Side-chain changes in a minibinder against a dioxygenase small subunit

The target is the small subunit of an aromatic-ring-hydroxylating dioxygenase from Actinomycetes, or possibly one domain of it.

Target sequence: MIDVDTGLRTRLLDFLVEESAALDERRYTDWLGLLTDDFVYEVPVPQSREDPGMAQHADGIYLAHESKSFLTMRFTRVDSDYAWAERPAAFIRHFVSNLRVLDAGARDGRWTVGTNVLVARSRLPEATSLSSAGRHDVIVETPDGLRLQHRTVYLDSELPNDSQTSVIY

Starting minibinder sequence: MSQIIRDLIAYVRAHAGELTDDDGYADVMRRFADQHGLDVNQGLEALQDAGLFYDEDSEEFKTLARLWVAYAYSVARERQ

Folding the sequences together gives this model.
């Protein structure tokens, strides 16, 4: 963790709070607008390793590897194809905490930020499910404000075979 | 829906009897990917794309999700 001024830390936190709110409130056009055009979302496959200091996720193999263009299609299709024909969508809630600035890059205006996320998902009549992960986010300054350039999600366990595979962490 | 996605859905249905454990799921998906010249990430993307056509609580979606997980883990273990 590197030490950054309080103003920057507050801006990074407020950005991630708004990003989470957009997902939770199903404001997908707003959420996509918080991403750079070259944004990538990655979820590497978790691996069991006995050494706590070693990487616990496989390199180069992903449970999810999604571009902004794919995510745009995903959320546009979900809104149009299923909103009128099926059960109400699941309720999603992100709880984001433990923000750490991990790197400030070689240039001003690019930061790698670590957070923990807990996601609650509820769809009647099923009980609420909870899942946790670590995240590494690359956040960049643009003329229009902060934007998310990259998200890597480190799942704390293997994904269950239920609907949790549809969650954006 | 693209032709590769239609072919994937049809293939999974045709081989449903082999989807009995994680090895079965991984083998079905590996054969599909090999037949269509898909690398592992293209195969995973095809599974994600196919899932967009199903309710996330449907049996079809759950089958695709399990194919996705089993295939990804099988490839990750081979790289170790």
């Amino acid at each position: 963790m590197i030490d950054v001024d309080t103003g920057l830390r507050t801006r990074l936190l407020d950005f991630l709070v708004e990003e989470s709110a957009a997902l939770d409130e199903r404001r997908y056009t707003d959420w996509l607008g918080l991403l750079t055009d070259d944004f990538v979302y990655e979820v590497p496959v978790p691996q069991s390793r006995e050494d706590p200091g070693m990487a616990q996720h496989a390199d180069g193999i992903y449970l999810a590897h999604e571009s902004k263009s794919f995510l745009t299609m995903r959320f546009t299709r979900v809104d149009s194809d299923y909103a009128w024909a099926e059960r109400p969508a699941a309720f999603i809630r992100h709880f984001v905490s433990n923000l750490r600035v991990l790197d400030a890059g070689a240039r001003d205006g690019r930061w790698t930020v670590g957070t923990n996320v807990l996601v609650a998902r509820s769809r009647l009549p099923e009980a609420t499910s909870l899942s946790s992960a670590g995240r590494h986010d690359v956040i960049v300054e643009t003329p229009d404000g902060l934007r998310l350039q990259h998200r890597t999600v480190y799942l704390d366990s293997e994904l269950p075979n239920d609907s949790q595979t549809s969650v954006i962490y | 829906m693209s032709q590769i996605i239609r072919d994937l859905i049809a293939y999974v249905r045709a081989h449903a009897g082999e989807l009995t454990d994680d090895d079965g799921y991984a083998d079905v998906m590996r054969r599909f990917a090999d037949q269509h010249g898909l690398d592992v990430n293209q195969g995973l993307e095809a599974l994600q794309d196919a899932g967009l056509f199903y309710d996330e609580d449907s049996e079809e979606f759950k089958t695709l999700a399990r194919l996705w997980v089993a295939y990804a883990y099988s490839v990750a273990r081979e790289r170790q």

All structures and binding effects here are model predictions, and experiments might show something different.

1. What does Gln80→Thr do at the binder's last residue, given that the starting design has no reliable placement on the target? Computed binding stays about the same. The variant cannot be placed with confidence either, and exchanging one neutral polar side chain for another on a terminal loop probably matters little. The starting design remains the template, the best design so far on which each change is made.

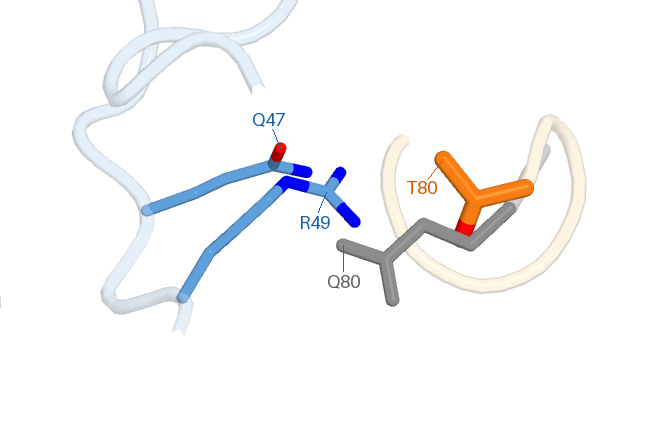
Gln80→Thr is shown with the old side chain in gray, the new one in orange, and target residues Gln47 and Arg49 in blue. Throughout, dashed lines are the polar contacts of just the one model drawn; the description keeps to bonds found in a majority of the models.

2. How does Leu52→Glu fare in the binder's helix 3, where the leucine has no contacts that can be assigned? It is disfavored by the calculation. The binder's position remains uncertain, so contacts cannot explain the result, though a charge may be unwelcome where a nonpolar side chain stood.

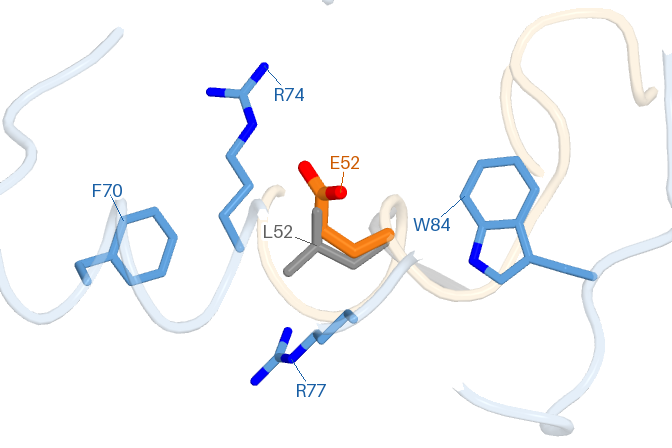
Leu52→Glu is shown with target residues Phe70, Arg74, Arg77 and Trp84.

3. The binder's Arg79, in helix 4, likewise has no dependable partners. What follows from trimming it with Arg79→Ala? Predicted binding is essentially unchanged, and the template stays. The alanine just grazes the target's Ile61, and the long charged side chain seems dispensable in this design.

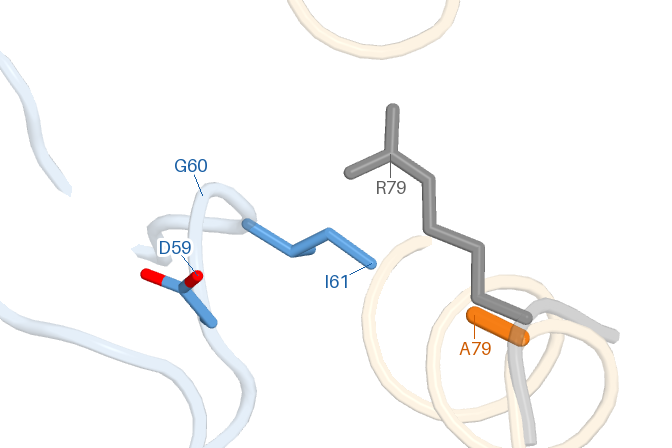
Arg79→Ala appears beside the target's Asp59, Gly60 and Ile61.

4. What happens when Ala72→Tyr puts a large ring on helix 4, at a position whose contacts are unknown? The variant is predicted to bind worse. It has no trustworthy placement, so crowding by the ring is only a guess at the cause.

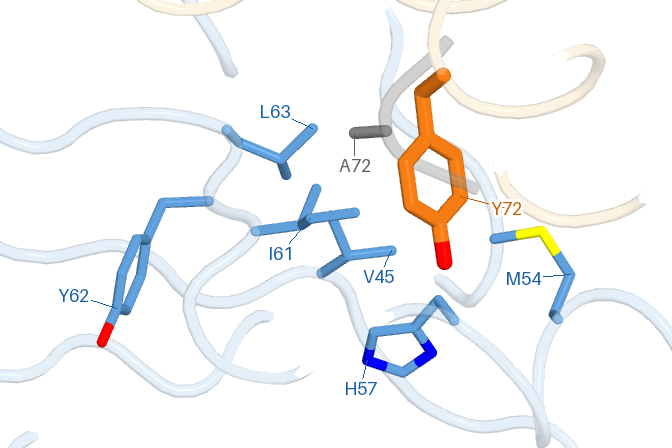
Ala72→Tyr is drawn with target residues including Val45, Ile61, Tyr62 and Leu63.

5. Does it matter if Tyr73→Phe removes the hydroxyl from the next residue of helix 4, whose partners are also unresolved? The calculation finds little difference, and the tyrosine stays. The binding arrangement is still unclear, but the hydroxyl appears to add little at this stage.

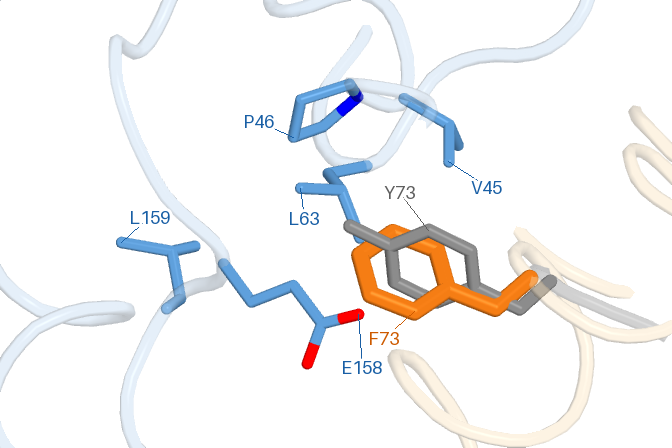
Tyr73→Phe is shown among the target's Val45, Pro46, Leu63, Glu158 and Leu159.

6. How does Arg79→Lys compare, keeping the positive charge at a helix 4 position that has no defined contacts in the template? Computed binding holds about level, and the change is not kept. No settled placement emerges. With arginine, alanine and lysine faring alike, this position seems tolerant in the starting design.

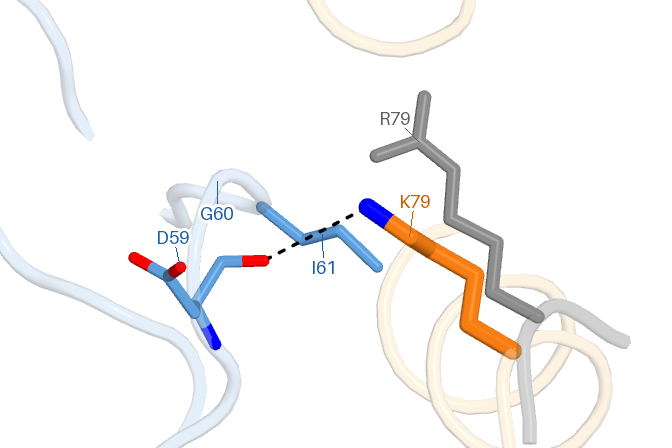
Arg79→Lys appears with target residues Asp59, Gly60 and Ile61.

7. The binder's Leu44 lies in helix 3, with no reliable contacts. What is the effect of Leu44→Arg? The result is a large predicted gain, and this variant becomes the template. The binder now takes a defined position, with Arg44 hydrogen bonding to the backbone of the target's Tyr62 and resting against the target's Tyr62 and Ala64. Arginine pairs a long stem that can pack with a tip that donates hydrogen bonds, which plausibly lets it anchor the helix beside this target strand.

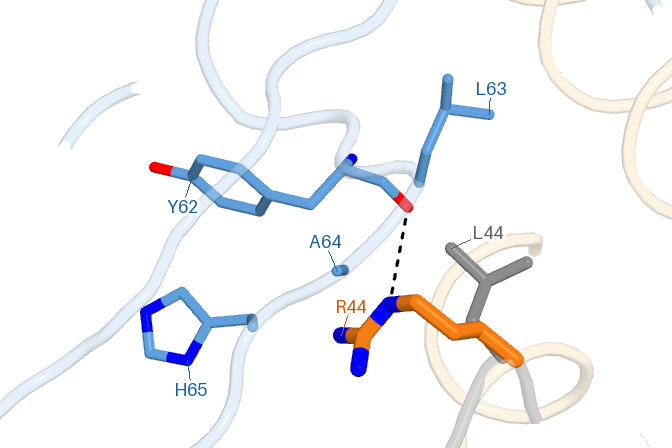
Leu44→Arg is shown alongside the target's Tyr62, Leu63, Ala64 and His65.

8. In helix 4, the binder's Val69 rests on the target's Leu63 and Pro160. What does Val69→Glu do there? Computed binding goes down. The glutamate only brushes the target's Leu63 and Gln164, which suggests that a carboxylate is a poor substitute for a compact hydrophobic group on this nonpolar patch.

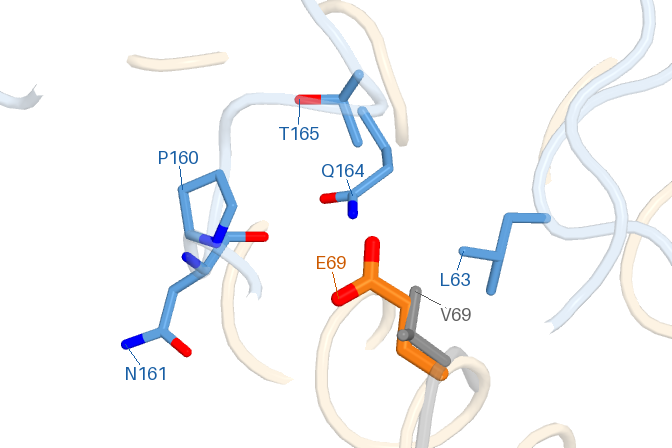
Val69→Glu is drawn with target residues including Leu63, Pro160 and Gln164.

9. What comes of Phe61→Tyr, at a helix 4 position where the phenylalanine makes no lasting contact with the target? The variant is predicted to bind better and becomes the template. Tyr61 itself only skims the target's Ser166, but the binder shifts. Its Arg44 now lies against the target's His65 and hydrogen bonds to that residue's backbone, its Leu52 meets the target's Phe70, and its Phe53 leaves the target's Thr165. The benefit may come more from this reseating than from the hydroxyl's own contact.

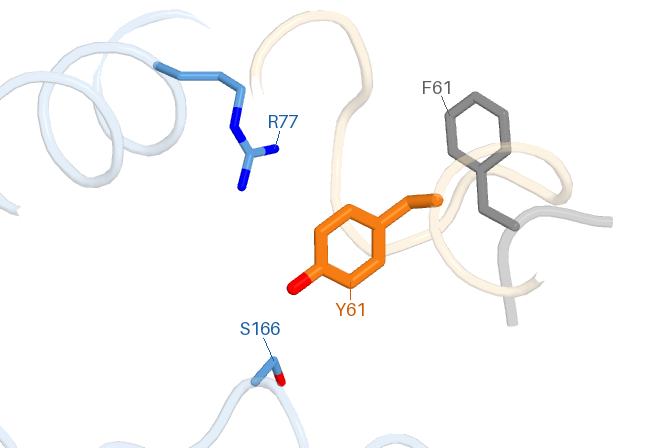
Phe61→Tyr appears with the target's Arg77 and Ser166.

10. The binder's Glu56, in the loop between helices 3 and 4, lies against the target's Ser166. How does Glu56→Leu turn out? It is strongly disfavored by the calculation. The leucine finds no steady partner, and the binder's Leu52 loses the target's Met73 and Arg74, although its Lys62 gains a salt bridge to the target's Glu126. Several target arginines lie near this loop, so an acidic side chain probably suits it better than a hydrophobic one.

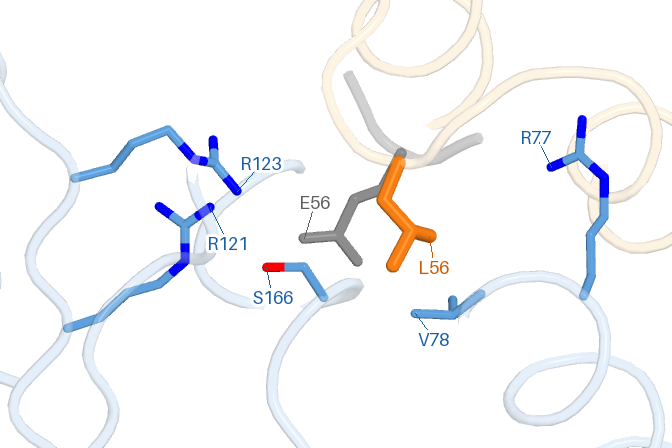
Glu56→Leu is shown with target residues including Arg77, Arg121, Arg123 and Ser166.

11. In the same loop, Asp55 makes only glancing contact with the target's Arg77. What if Asp55→Glu lengthens it by one carbon? Computed binding drops sharply. Glu55 holds no consistent contact and the binder moves, taking its Leu52 off the target's Phe70, Met73 and Arg74. New contacts from the binder's Arg44, Phe53 and Tyr54 do not compensate. Since the charge is the same, the shorter aspartate may matter for the shape of the loop.

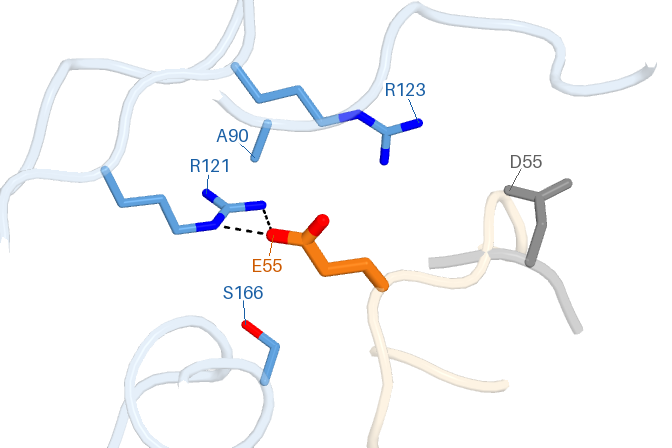
Asp55→Glu is shown with the old binder laid onto the new pose, near the target's Ala90, Arg121, Arg123 and Ser166.

12. The binder's Tyr73, in helix 4, now sits against the target's Val45, Pro46, Leu63 and Glu158. What does Tyr73→Ser bring? It brings a predicted loss. Serine scarcely reaches the target's Val45, Glu158 and Leu159. The binder's loop also changes partners: Tyr54 trades the target's Arg77 for Glu66 and Arg74, and Glu56 pairs with the target's Arg121. The likely cost is the ring's broad cover of a largely nonpolar surface.

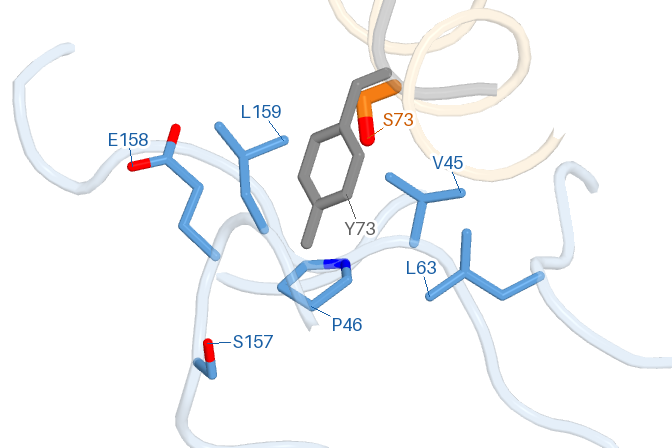
Tyr73→Ser is drawn with target residues including Val45, Pro46, Leu63 and Glu158.

13. The binder's Trp68, also in helix 4, hydrogen bonds to the backbone of the target's Leu63. How does Trp68→Arg fare? The calculation favors it, and it is carried into the template. Arginine keeps the hydrogen bond and also packs against Leu63, while the backbone of the binder's Leu52 gains a hydrogen bond to the target's Arg77. A flexible donor may fit against this strand more easily than a rigid indole does.

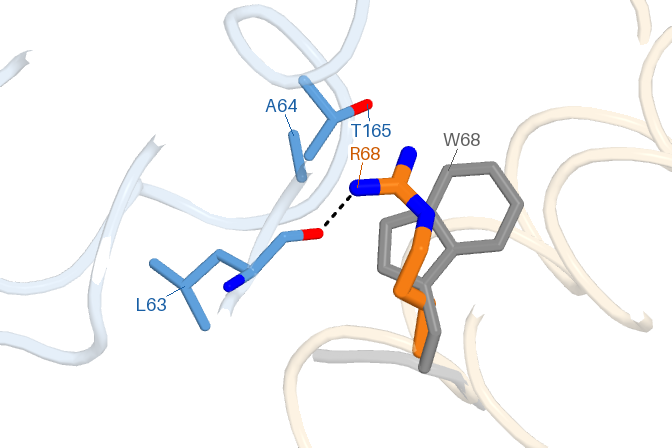
Trp68→Arg appears beside the target's Leu63, Ala64 and Thr165.

14. The binder's Arg44 lies along the target's Tyr62, Ala64 and His65 and hydrogen bonds to the His65 backbone. What happens when Arg44→Leu restores the starting residue in helix 3? The variant is predicted to bind worse. Leucine makes only faint contact with the target's Ile61 and Tyr62. The binder's Arg68 stops packing against the target's Leu63, though its Tyr73 picks up the target's Leu159. Leucine's shorter reach and lack of a side-chain donor probably account for the loss.

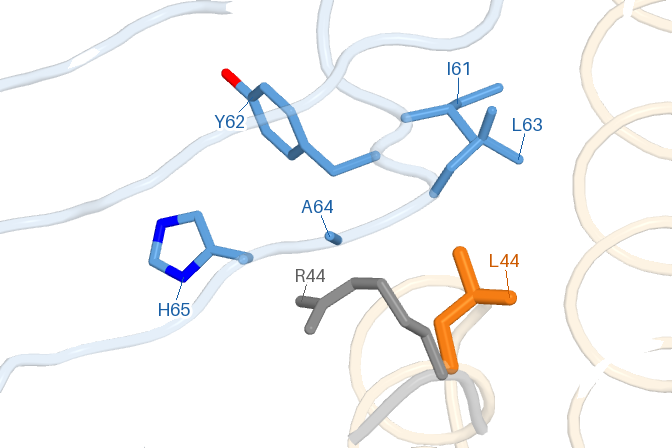
Arg44→Leu is shown with the target's stretch from Ile61 to His65.

15. What does Tyr73→Pro do in helix 4, where the template's tyrosine covers the target's Val45, Pro46, Leu63 and Glu158? The predicted loss is large, and the binder can no longer be placed reliably. Proline removes the aromatic ring, as serine does, but also lacks the backbone NH that a helix uses. Distortion of helix 4 may explain the heavier penalty.

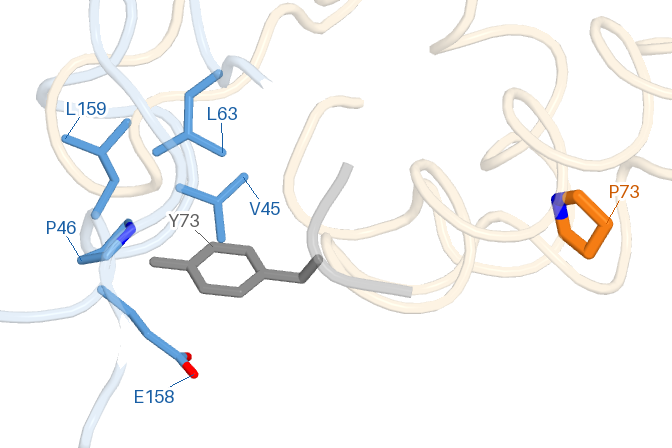
Tyr73→Pro is shown with the variant laid onto the earlier design's pose, among the target's Val45, Pro46, Leu63, Glu158 and Leu159.

16. How does Arg44→Gln fare, putting a neutral amide where the helix 3 arginine spans the target's Tyr62, Ala64 and His65? Computed binding goes far down. Glutamine hydrogen bonds to the backbone of the target's Tyr62 but loses the packing and the bond to His65, while the binder's Tyr73 again gains the target's Leu159. A donor alone seems insufficient, so arginine's length or charge probably matters too. The contacts do not explain why glutamine costs more than leucine.

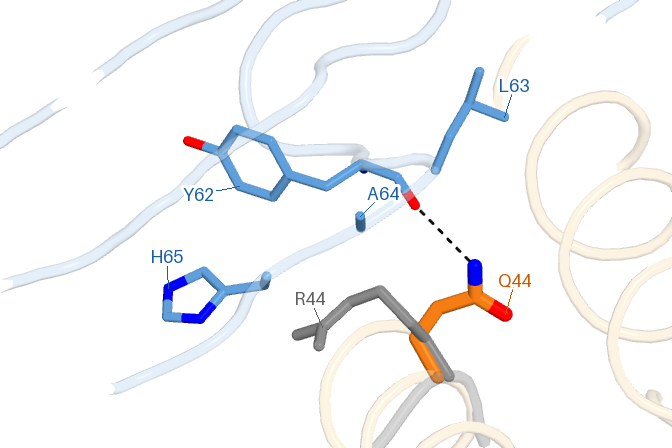
Arg44→Gln appears with target residues Tyr62, Leu63, Ala64 and His65.

17. In helix 4, the binder's Arg68 leans on the target's Leu63 and hydrogen bonds to its backbone. What results from reversing the charge with Arg68→Glu? The variant is predicted to bind much worse. Glutamate only grazes the target's Leu63 and Thr165. The binder's Gln48 and Tyr54 lose hydrogen bonds to the target's His65 and Arg77, respectively, and its Glu56 leaves the target's Arg74 for Arg121 and Ser166. Unlike tryptophan and arginine, a carboxylate cannot donate a hydrogen bond to a backbone carbonyl, which is a likely source of the loss.

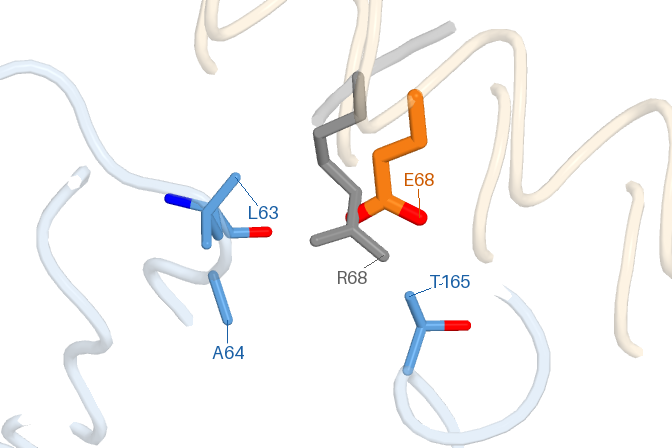
Arg68→Glu is drawn beside the target's Leu63, Ala64 and Thr165.

The best design overall is the template from trial 13. It carries Leu44→Arg/Phe61→Tyr/Trp68→Arg and is predicted to bind far better than the start, with a confidently modelled interface.

Final sequence: MSQIIRDLIAYVRAHAGELTDDDGYADVMRRFADQHGLDVNQGREALQDAGLFYDEDSEEYKTLARLRVAYAYSVARERQ

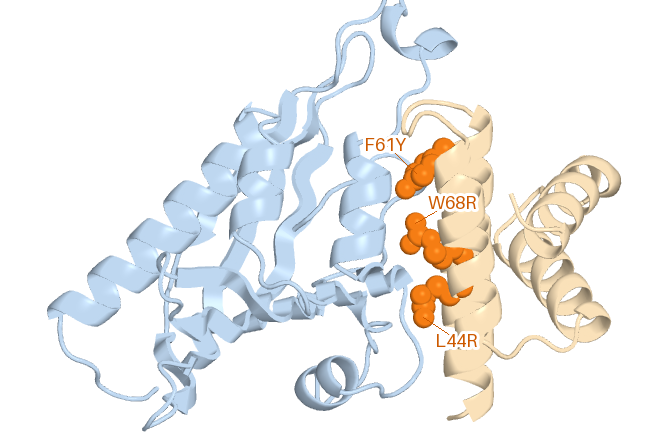
The whole final complex is shown with the target in pale blue, the binder in pale orange, and the side chains that differ from the start as orange spheres.

Against this target, the predictions favor long hydrogen bond donors that reach the backbone of its strand from Leu63 to His65. Arginine is the best residue tried at binder positions 44 and 68, where it both bonds and packs, and the binder's Gln48 adds hydrogen bonds to the target's His65 and Glu66.

They also favor nonpolar packing around those anchors. The binder's Leu52 lies on the target's Phe70, Met73, Arg74 and Arg77, its Val69 on the target's Leu63, and its aromatic ring at position 73 on the target's Val45, Pro46 and Leu63. Tyrosine is preferred to phenylalanine at binder position 61, beside the target's Ser166.

The binder's loop does best in the calculations with its acidic residues as they are. In the final model, Glu56 forms salt bridges with the target's Arg74 and Arg77, the untested Asp57 pairs with the target's Arg121 and Arg123, and Asp55 may hold the loop in shape.

The predictions argue against glutamate at binder positions 52, 55, 68 and 69, leucine at 56, leucine or glutamine at 44, tyrosine at 72, and serine or especially proline at 73. The changes tried at binder positions 79 and 80 make little computed difference, though they are tested only in the starting design.